Biochemist: The target is the archaeal thiol:disulfide interchange protein DsbD, possibly just one domain of it.

Target sequence: MAGKESEMELTGEEFNEIINNSHKLVVVDFFAEWCMPCLMISPIIEELAETMKEVKFVKLNVDDNSDLAEKYRVSNIPCLIIFKSGKEASRIVGAHSAEAIEVKIQEQLKN

Starting minibinder, 93 residues: GKIYTLIFESDDGKFKNTFIIDEKGNILGASFFYNKNAKPPMSKEDGDFLPEMMMKDPKLVLDIAMKVADPEDGTITLNDEGIKKLIEELKKQ

A model of the two together, with the target as the first chain:
């Protein structure tokens, strides 16, 4: 089940707290149950979380948080939104390779 | 090379997984159109099985999908019954 299976998954309240208070770059994986491409990238995100400790990786279930999905205009998932200082800096829509995702994150770390 | 679009779409249109696959089986793109009221057209076990097979052997999934439904301009759309048939055939492999 793709629900709250790990520490990475946030409630909507936790999302707002982390985005506004984190000193790290925050990468939010917007996902839903039954999203086949979301399941395909999940192990990639877990691996990146283990190797890129300077980045906070979290997940948000859009079925439980439709208000946030609407706020950030998330309609095609997986959607990785990179937050810097509480604001969206970049996003990656659809399933992509680990290398492509890491490049995007590294670009935001260097800015 | 020839590009196929494989769509798993529920009968009510609220569940839609889309894969862009070339003739060699490389997945060029994939997305899910989110609908908060979507009802998946399969059991939980089958919903875990199908993506696993898509990752292992997308060419096989595509080939069987084309037997279940004829492509229209390179697009194969499987409805609830088509998805069920695809899963049944994949389990025989």

Where do they meet?

Structural biologist: Mainly at the target's loop residues Trp34 and Cys35 and the helical Met36, Pro37, Leu39 and Met40. The binder covers this largely nonpolar patch with its sheet, loops and first helix, while its third strand and the following loop form backbone hydrogen bonds with target Ser75, Ile77 and Ala95. Every structure and binding outcome here comes from calculation, not experiment.

Biochemist: What happens when the binder's leucine 50 goes to tryptophan?

Structural biologist: That candidate is predicted to bind more weakly. Leu50, in the first helix, rests against target Met36. The bulky indole may not fit there, but the candidate has no reliable pose to confirm this. The starting design remains the parent, meaning the best so far, on which each candidate is built.

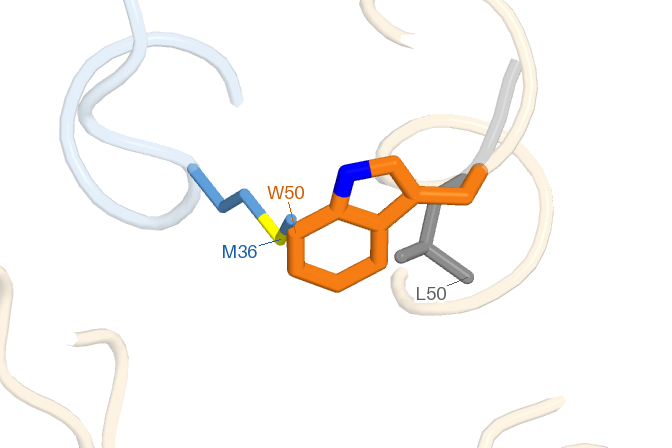
Leucine 50 to tryptophan is overlaid on the parent's pose near target Met36, with the old side chain gray, the new one orange and the target blue. Only one of the repeated predictions is pictured each time, with dashes for its possible hydrogen bonds; the description keeps to bonds found in a majority of the models.

Biochemist: What about phenylalanine 32 to alanine together with tyrosine 34 to alanine?

Structural biologist: The calculation strongly favors the pair, which becomes the parent. On the third strand, Phe32 touches target Cys35 and Ile77, whereas Ala32 meets target Trp34 and Cys35. In the adjoining loop, Tyr34 contacts target Val62, Asp63 and Ile77 and hydrogen-bonds to the Val62 backbone; Ala34 lies against just Ser75 and Ile77. Both positions keep their backbone pairing, and binder Ala38 now reaches target Trp34. Smaller side chains may let this edge settle closer, though neither mutation can be credited alone.

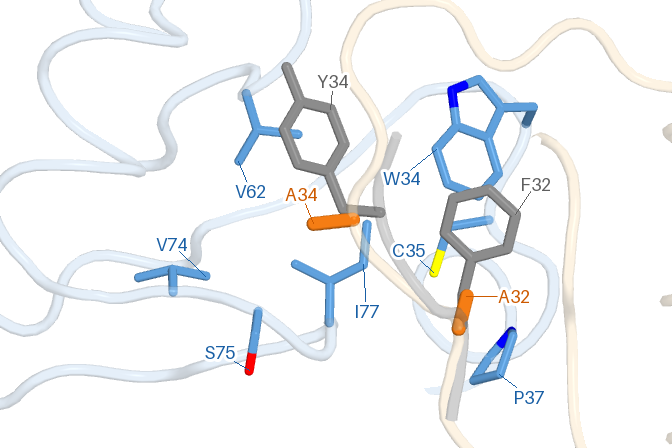
Phenylalanine 32 to alanine and tyrosine 34 to alanine are shown with target Trp34, Cys35, Val62, Ser75 and Ile77.

Biochemist: And proline 51 to valine?

Structural biologist: This one is predicted to bind more tightly and is carried forward. Either residue contacts target Met36 and Leu39, and elsewhere binder Phe33 picks up target Ser75. Since the local partners are unchanged, the benefit may lie in the first helix itself, where valine supplies the backbone amide hydrogen that proline lacks.

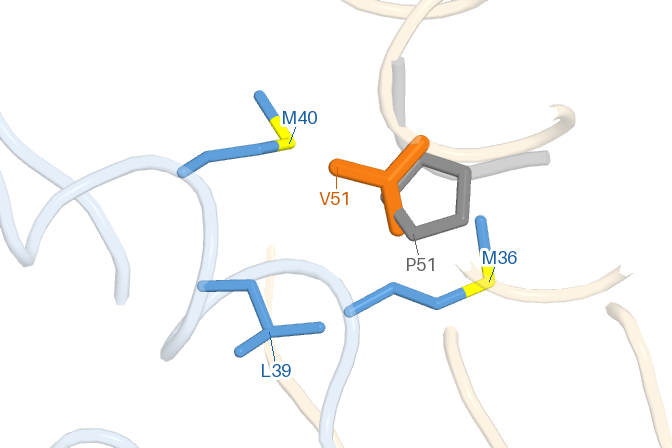
Proline 51 to valine appears beside target Met36, Leu39 and Met40.

Biochemist: How does asparagine 17 to tryptophan fare?

Structural biologist: It is disfavored by the calculation. Asn17, on the second strand, touches target Met36 and hydrogen-bonds to its backbone. Tryptophan spreads over target Trp34, Met36 and Pro37 without that bond. Binder Ile27 and Ala30 gain target Met40, and binder Ala32 shifts from Trp34 to Pro37, but the binder's Phe8 and Phe15 lose Met36 and Trp34, respectively. The new packing apparently cannot repay what it displaces.

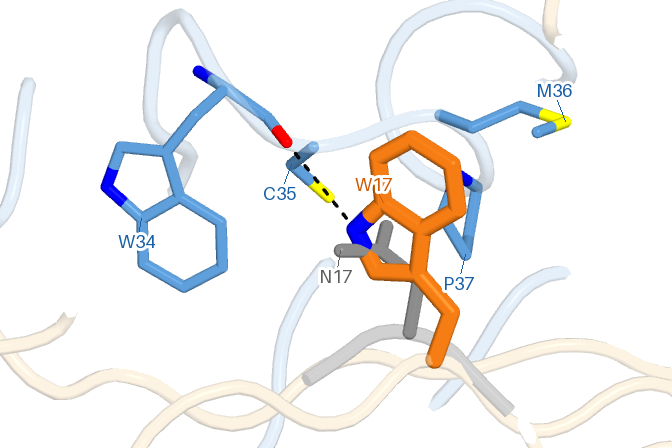
Asparagine 17 to tryptophan is shown with target Trp34, Cys35, Met36 and Pro37.

Biochemist: What does alanine 38 to tyrosine do?

Structural biologist: The candidate is predicted to bind much more weakly. This loop position leans on target Trp34 with either side chain, so the contacts don't explain the drop. Possibly the space suits a methyl group better than a ring.

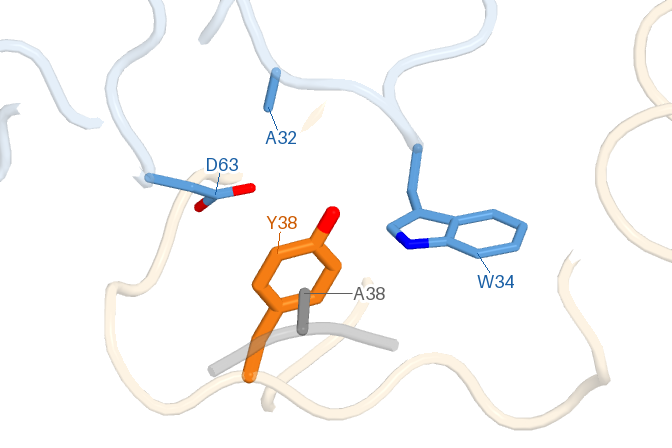
Alanine 38 to tyrosine is drawn with the target's Ala32, Trp34 and Asp63.

Biochemist: And the binder's alanine 32 to lysine?

Structural biologist: The calculation strongly disfavors it. Lysine keeps alanine's contacts with target Trp34 and Cys35 and the backbone bond to Ile77, and adds packing on Ile77. Binder Asn17 and Lys36 also gain hydrogen bonds, to target Trp34 and Asp63. However, binder Phe19 loses target Pro37, and binder Ala38 loses Trp34. I infer that a long, charged chain is costly to bury here and unsettles its neighbors.

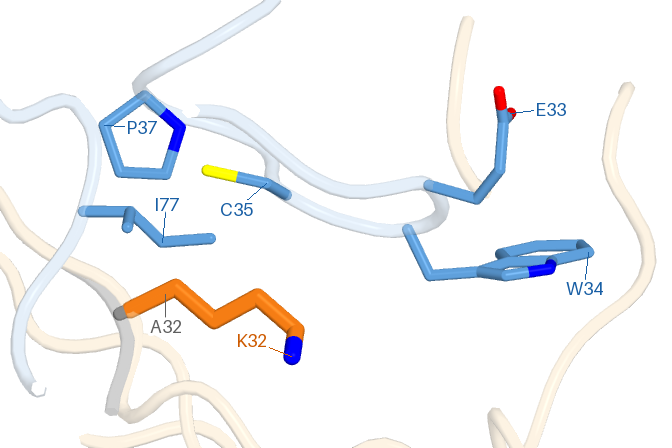
Alanine 32 to lysine appears among target Glu33, Trp34, Cys35, Pro37 and Ile77.

Biochemist: Suppose asparagine 17 to tyrosine is combined with proline 40 to tryptophan.

Structural biologist: Predicted binding is far weaker. In the parent, Asn17 bonds to the backbone of target Met36, and the binder's loop residue Pro40 sits against target Trp34. The candidate's placement is too uncertain to describe new contacts. Two large rings could crowd the site, but their effects can't be separated.

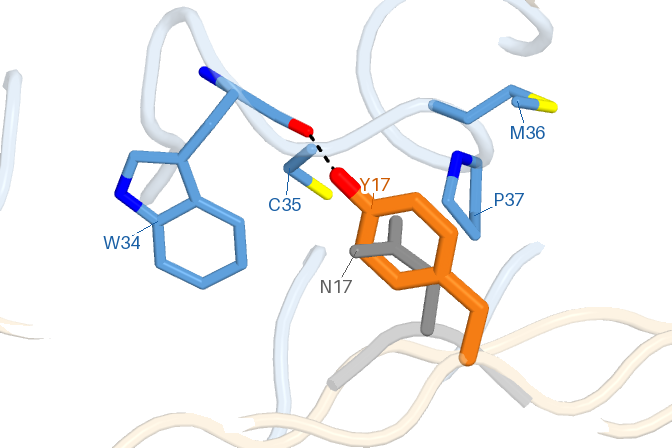
Asparagine 17 to tyrosine is shown near target Trp34, Cys35, Met36 and Pro37.

Biochemist: What comes of isoleucine 27 to tryptophan?

Structural biologist: It is predicted to bind more weakly than the parent. From its loop, Ile27 only grazes target Met40. Tryptophan engages target Met40, Ala95 and His96, while binder Asn17 gains target Pro37 and binder Met42 gains target Met36. Those additions don't account for the result, a reminder that more contact need not mean a better fit.

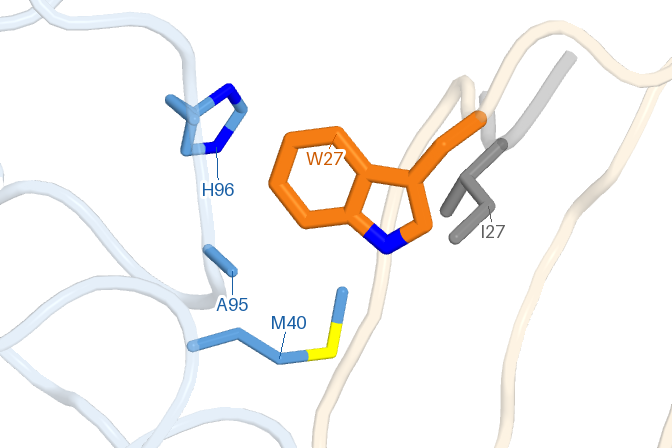
Isoleucine 27 to tryptophan is drawn beside target Met40, Ala95 and His96.

Biochemist: How about phenylalanine 19 to leucine?

Structural biologist: The calculation disfavors that mutation. From the second strand, Phe19 spans target Met36, Pro37 and Met40, while leucine reaches only Met40. Binder Ile27 also settles against Met40, but that seems a poor substitute for the coverage of a broad aromatic ring.

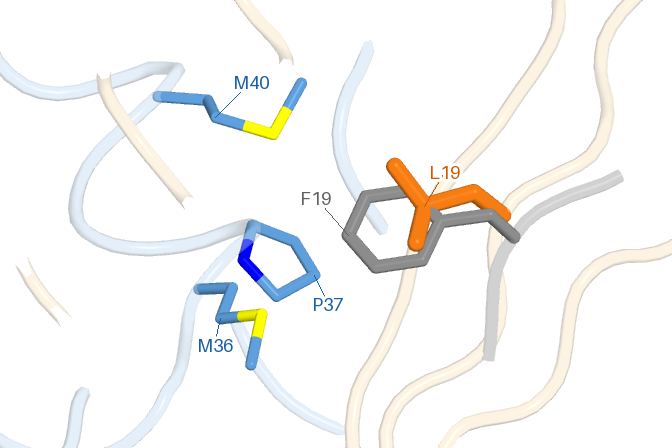
Phenylalanine 19 to leucine appears with target Met36, Pro37 and Met40.

Biochemist: And isoleucine 27 to valine?

Structural biologist: Predicted binding is about the same, so the parent keeps isoleucine. Valine has no persistent contact with the target, which suggests that isoleucine's light touch on target Met40 contributes little.

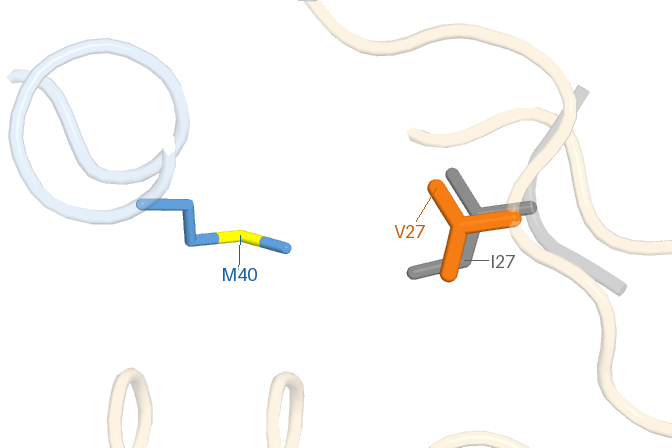
Isoleucine 27 to valine is shown with target Met40.

Biochemist: What about isoleucine 27 to leucine plus alanine 38 to leucine?

Structural biologist: Together they are disfavored by the calculation. Leu27 makes fuller contact with target Met40, and Leu38 meets target Trp34 as alanine does. That tryptophan gains binder Met42 but loses binder Ala32. Extra bulk at 38 may shift the fit around it, in keeping with the tyrosine result, though either mutation could be responsible.

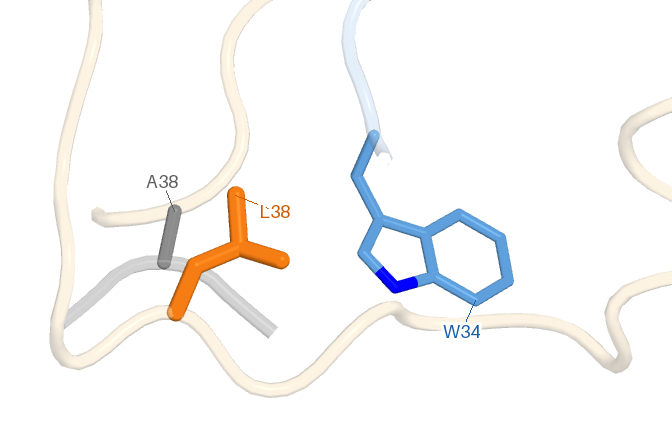
Alanine 38 to leucine is drawn next to target Trp34.

Biochemist: How does proline 40 to isoleucine compare with the parent?

Structural biologist: It is predicted to bind more weakly. Both side chains lie against target Trp34, so the contacts offer no explanation. Proline restricts the backbone and may help hold this binder loop in shape.

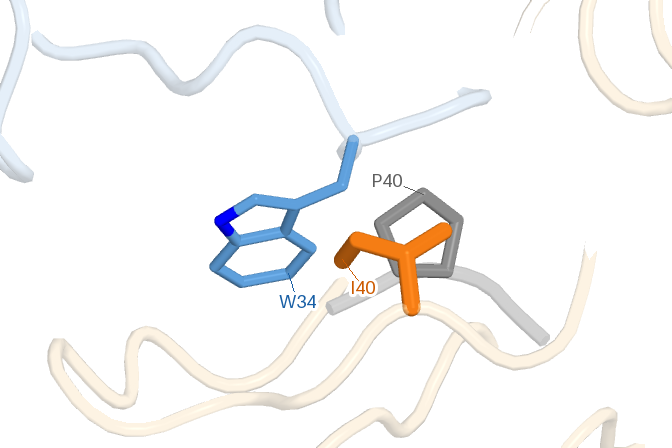
Proline 40 to isoleucine appears beside target Trp34.

Biochemist: And phenylalanine 19 to isoleucine with leucine 50 to tyrosine?

Structural biologist: The calculation disfavors this candidate. Ile19 keeps target Met40 but gives up Met36 and Pro37. Tyr50 stays on target Met36, like leucine, and binder Met42 joins it there. The loss at 19 resembles that seen with Leu19, making it a plausible cause, although tyrosine may contribute.

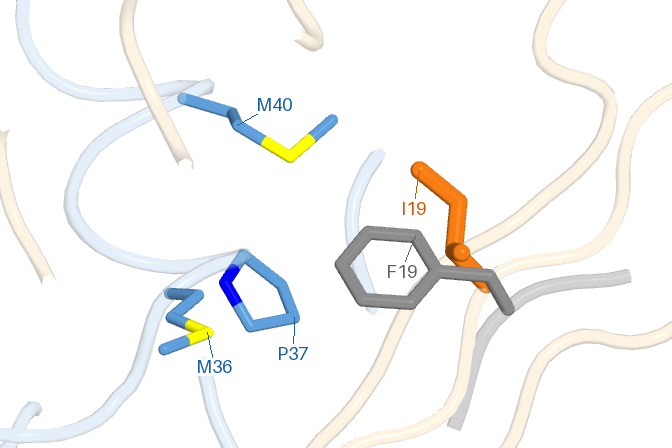
Phenylalanine 19 to isoleucine is shown with target Met36, Pro37 and Met40.

Biochemist: What happens with asparagine 17 to leucine?

Structural biologist: That candidate is predicted to bind far more weakly. Leucine touches target Met36 and Pro37, but its side chain cannot make asparagine's hydrogen bond to the Met36 backbone, and binder Phe8 loses Met36 too. Since leucine is close to asparagine in size, the missing polar group is a likelier common thread than bulk among the mutations here.

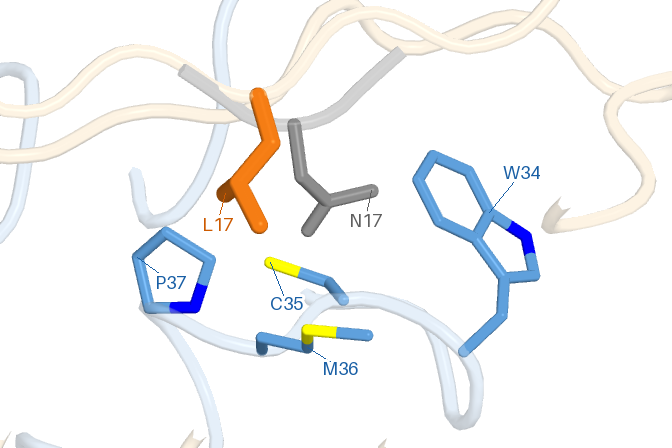
Asparagine 17 to leucine is drawn among target Trp34, Cys35, Met36 and Pro37.

Biochemist: And alanine 38 to arginine?

Structural biologist: It is disfavored by the calculation. Arginine trades alanine's contact with target Trp34 for a salt bridge to target Asp63 and a hydrogen bond to the backbone of target Glu33. Binder Lys44 gains Trp34, but binder Ala32 loses it, and binder Phe33 leaves target Ser75. Polar bonds compete with water and may be worth less than the packing they replace.

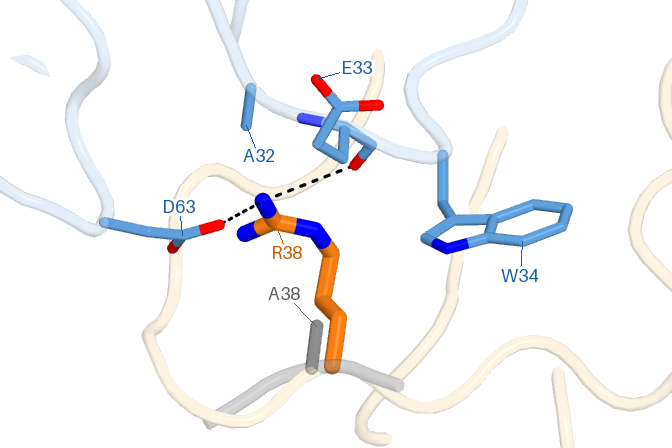
Alanine 38 to arginine appears with the target's Ala32, Glu33, Trp34 and Asp63.

Biochemist: What does methionine 55 to leucine do?

Structural biologist: The calculation has no real preference, and the parent stays. Both side chains reach from the first helix to target Met40, so either nonpolar residue seems adequate.

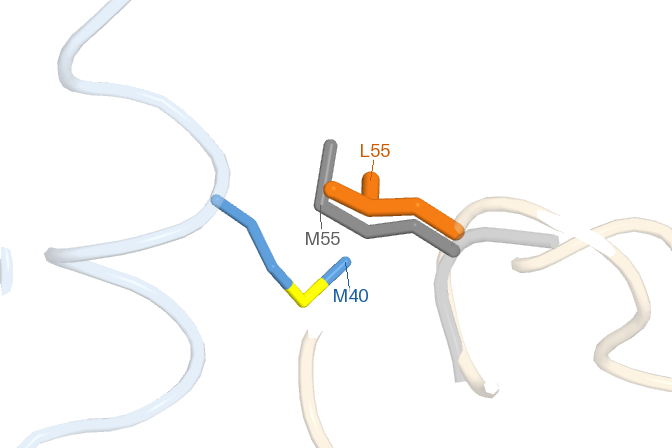
Methionine 55 to leucine is shown beside target Met40.

Biochemist: How about glycine 47 to leucine?

Structural biologist: This candidate is predicted to bind more tightly and becomes the parent. Gly47, in the first helix, makes no lasting target contact, whereas leucine reaches target Trp34, Met36 and Leu39. It probably fills vacant space over the nonpolar patch, and it may also steady the helix, since glycine is a poor helix former.

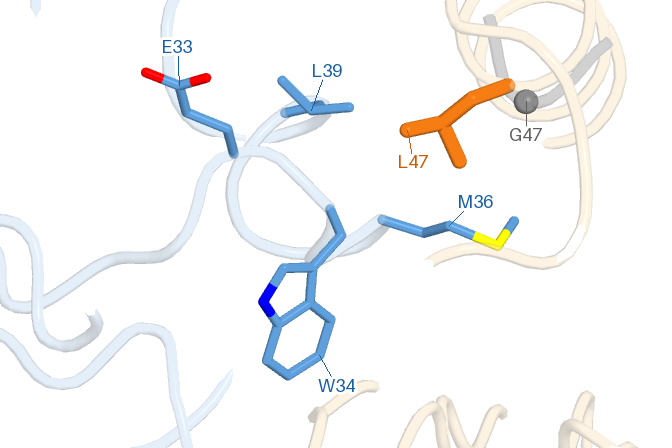
Glycine 47 to leucine is drawn with target Glu33, Trp34, Met36 and Leu39.

Biochemist: Which design comes out best overall?

Structural biologist: That one, which is predicted to bind far more tightly than the start and has a confidently modelled interface. It carries phenylalanine 32 to alanine, tyrosine 34 to alanine, proline 51 to valine and glycine 47 to leucine.

Final sequence: GKIYTLIFESDDGKFKNTFIIDEKGNILGASAFANKNAKPPMSKEDLDFLVEMMMKDPKLVLDIAMKVADPEDGTITLNDEGIKKLIEELKKQ

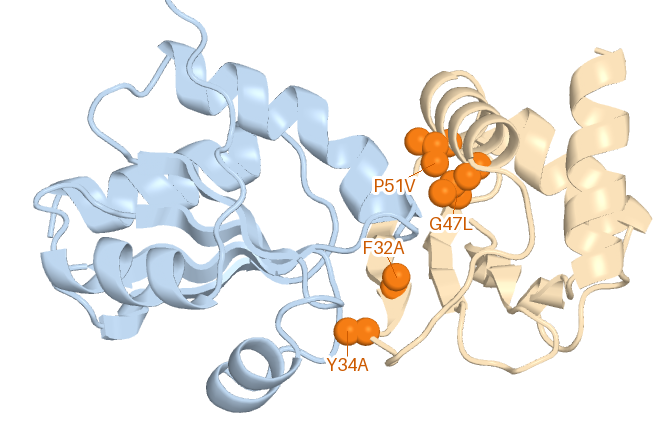
The whole final complex is shown with the target pale blue, the binder pale orange and the side chains that differ from the start as orange spheres.

Biochemist: So what does this target want from a binder?

Structural biologist: The predictions favor a well-fitted nonpolar cover over target Trp34, Met36, Pro37, Leu39 and Met40. The binder's first helix supplies Leu47, Leu50, Val51, Met54 and Met55, with leucine about as good at 55. Its sheet adds Phe8 and Phe19, the latter preferred as an aromatic ring, and its loops bring Phe15, Ala38 and Pro40 to the target's tryptophan.

They also favor hydrogen bonds to the target's backbone: from the side chain of binder Asn17 to Met36, and from the backbone of binder Ala30, Ala32 and Ala34 to Ala95, Ile77 and Ser75, respectively. Small side chains are preferred at binder positions 32 and 34, judged as a pair, and at 38.

On these predictions, avoid replacing the binder's Asn17 with a hydrophobic residue, shrinking Phe19, swapping Pro40 for isoleucine, placing lysine at 32, enlarging Ala38, or putting tryptophan at 27 or 50. Added bulk is favored where it appears to fill a gap, as at 47, while leaving the existing packing and hydrogen bonds intact.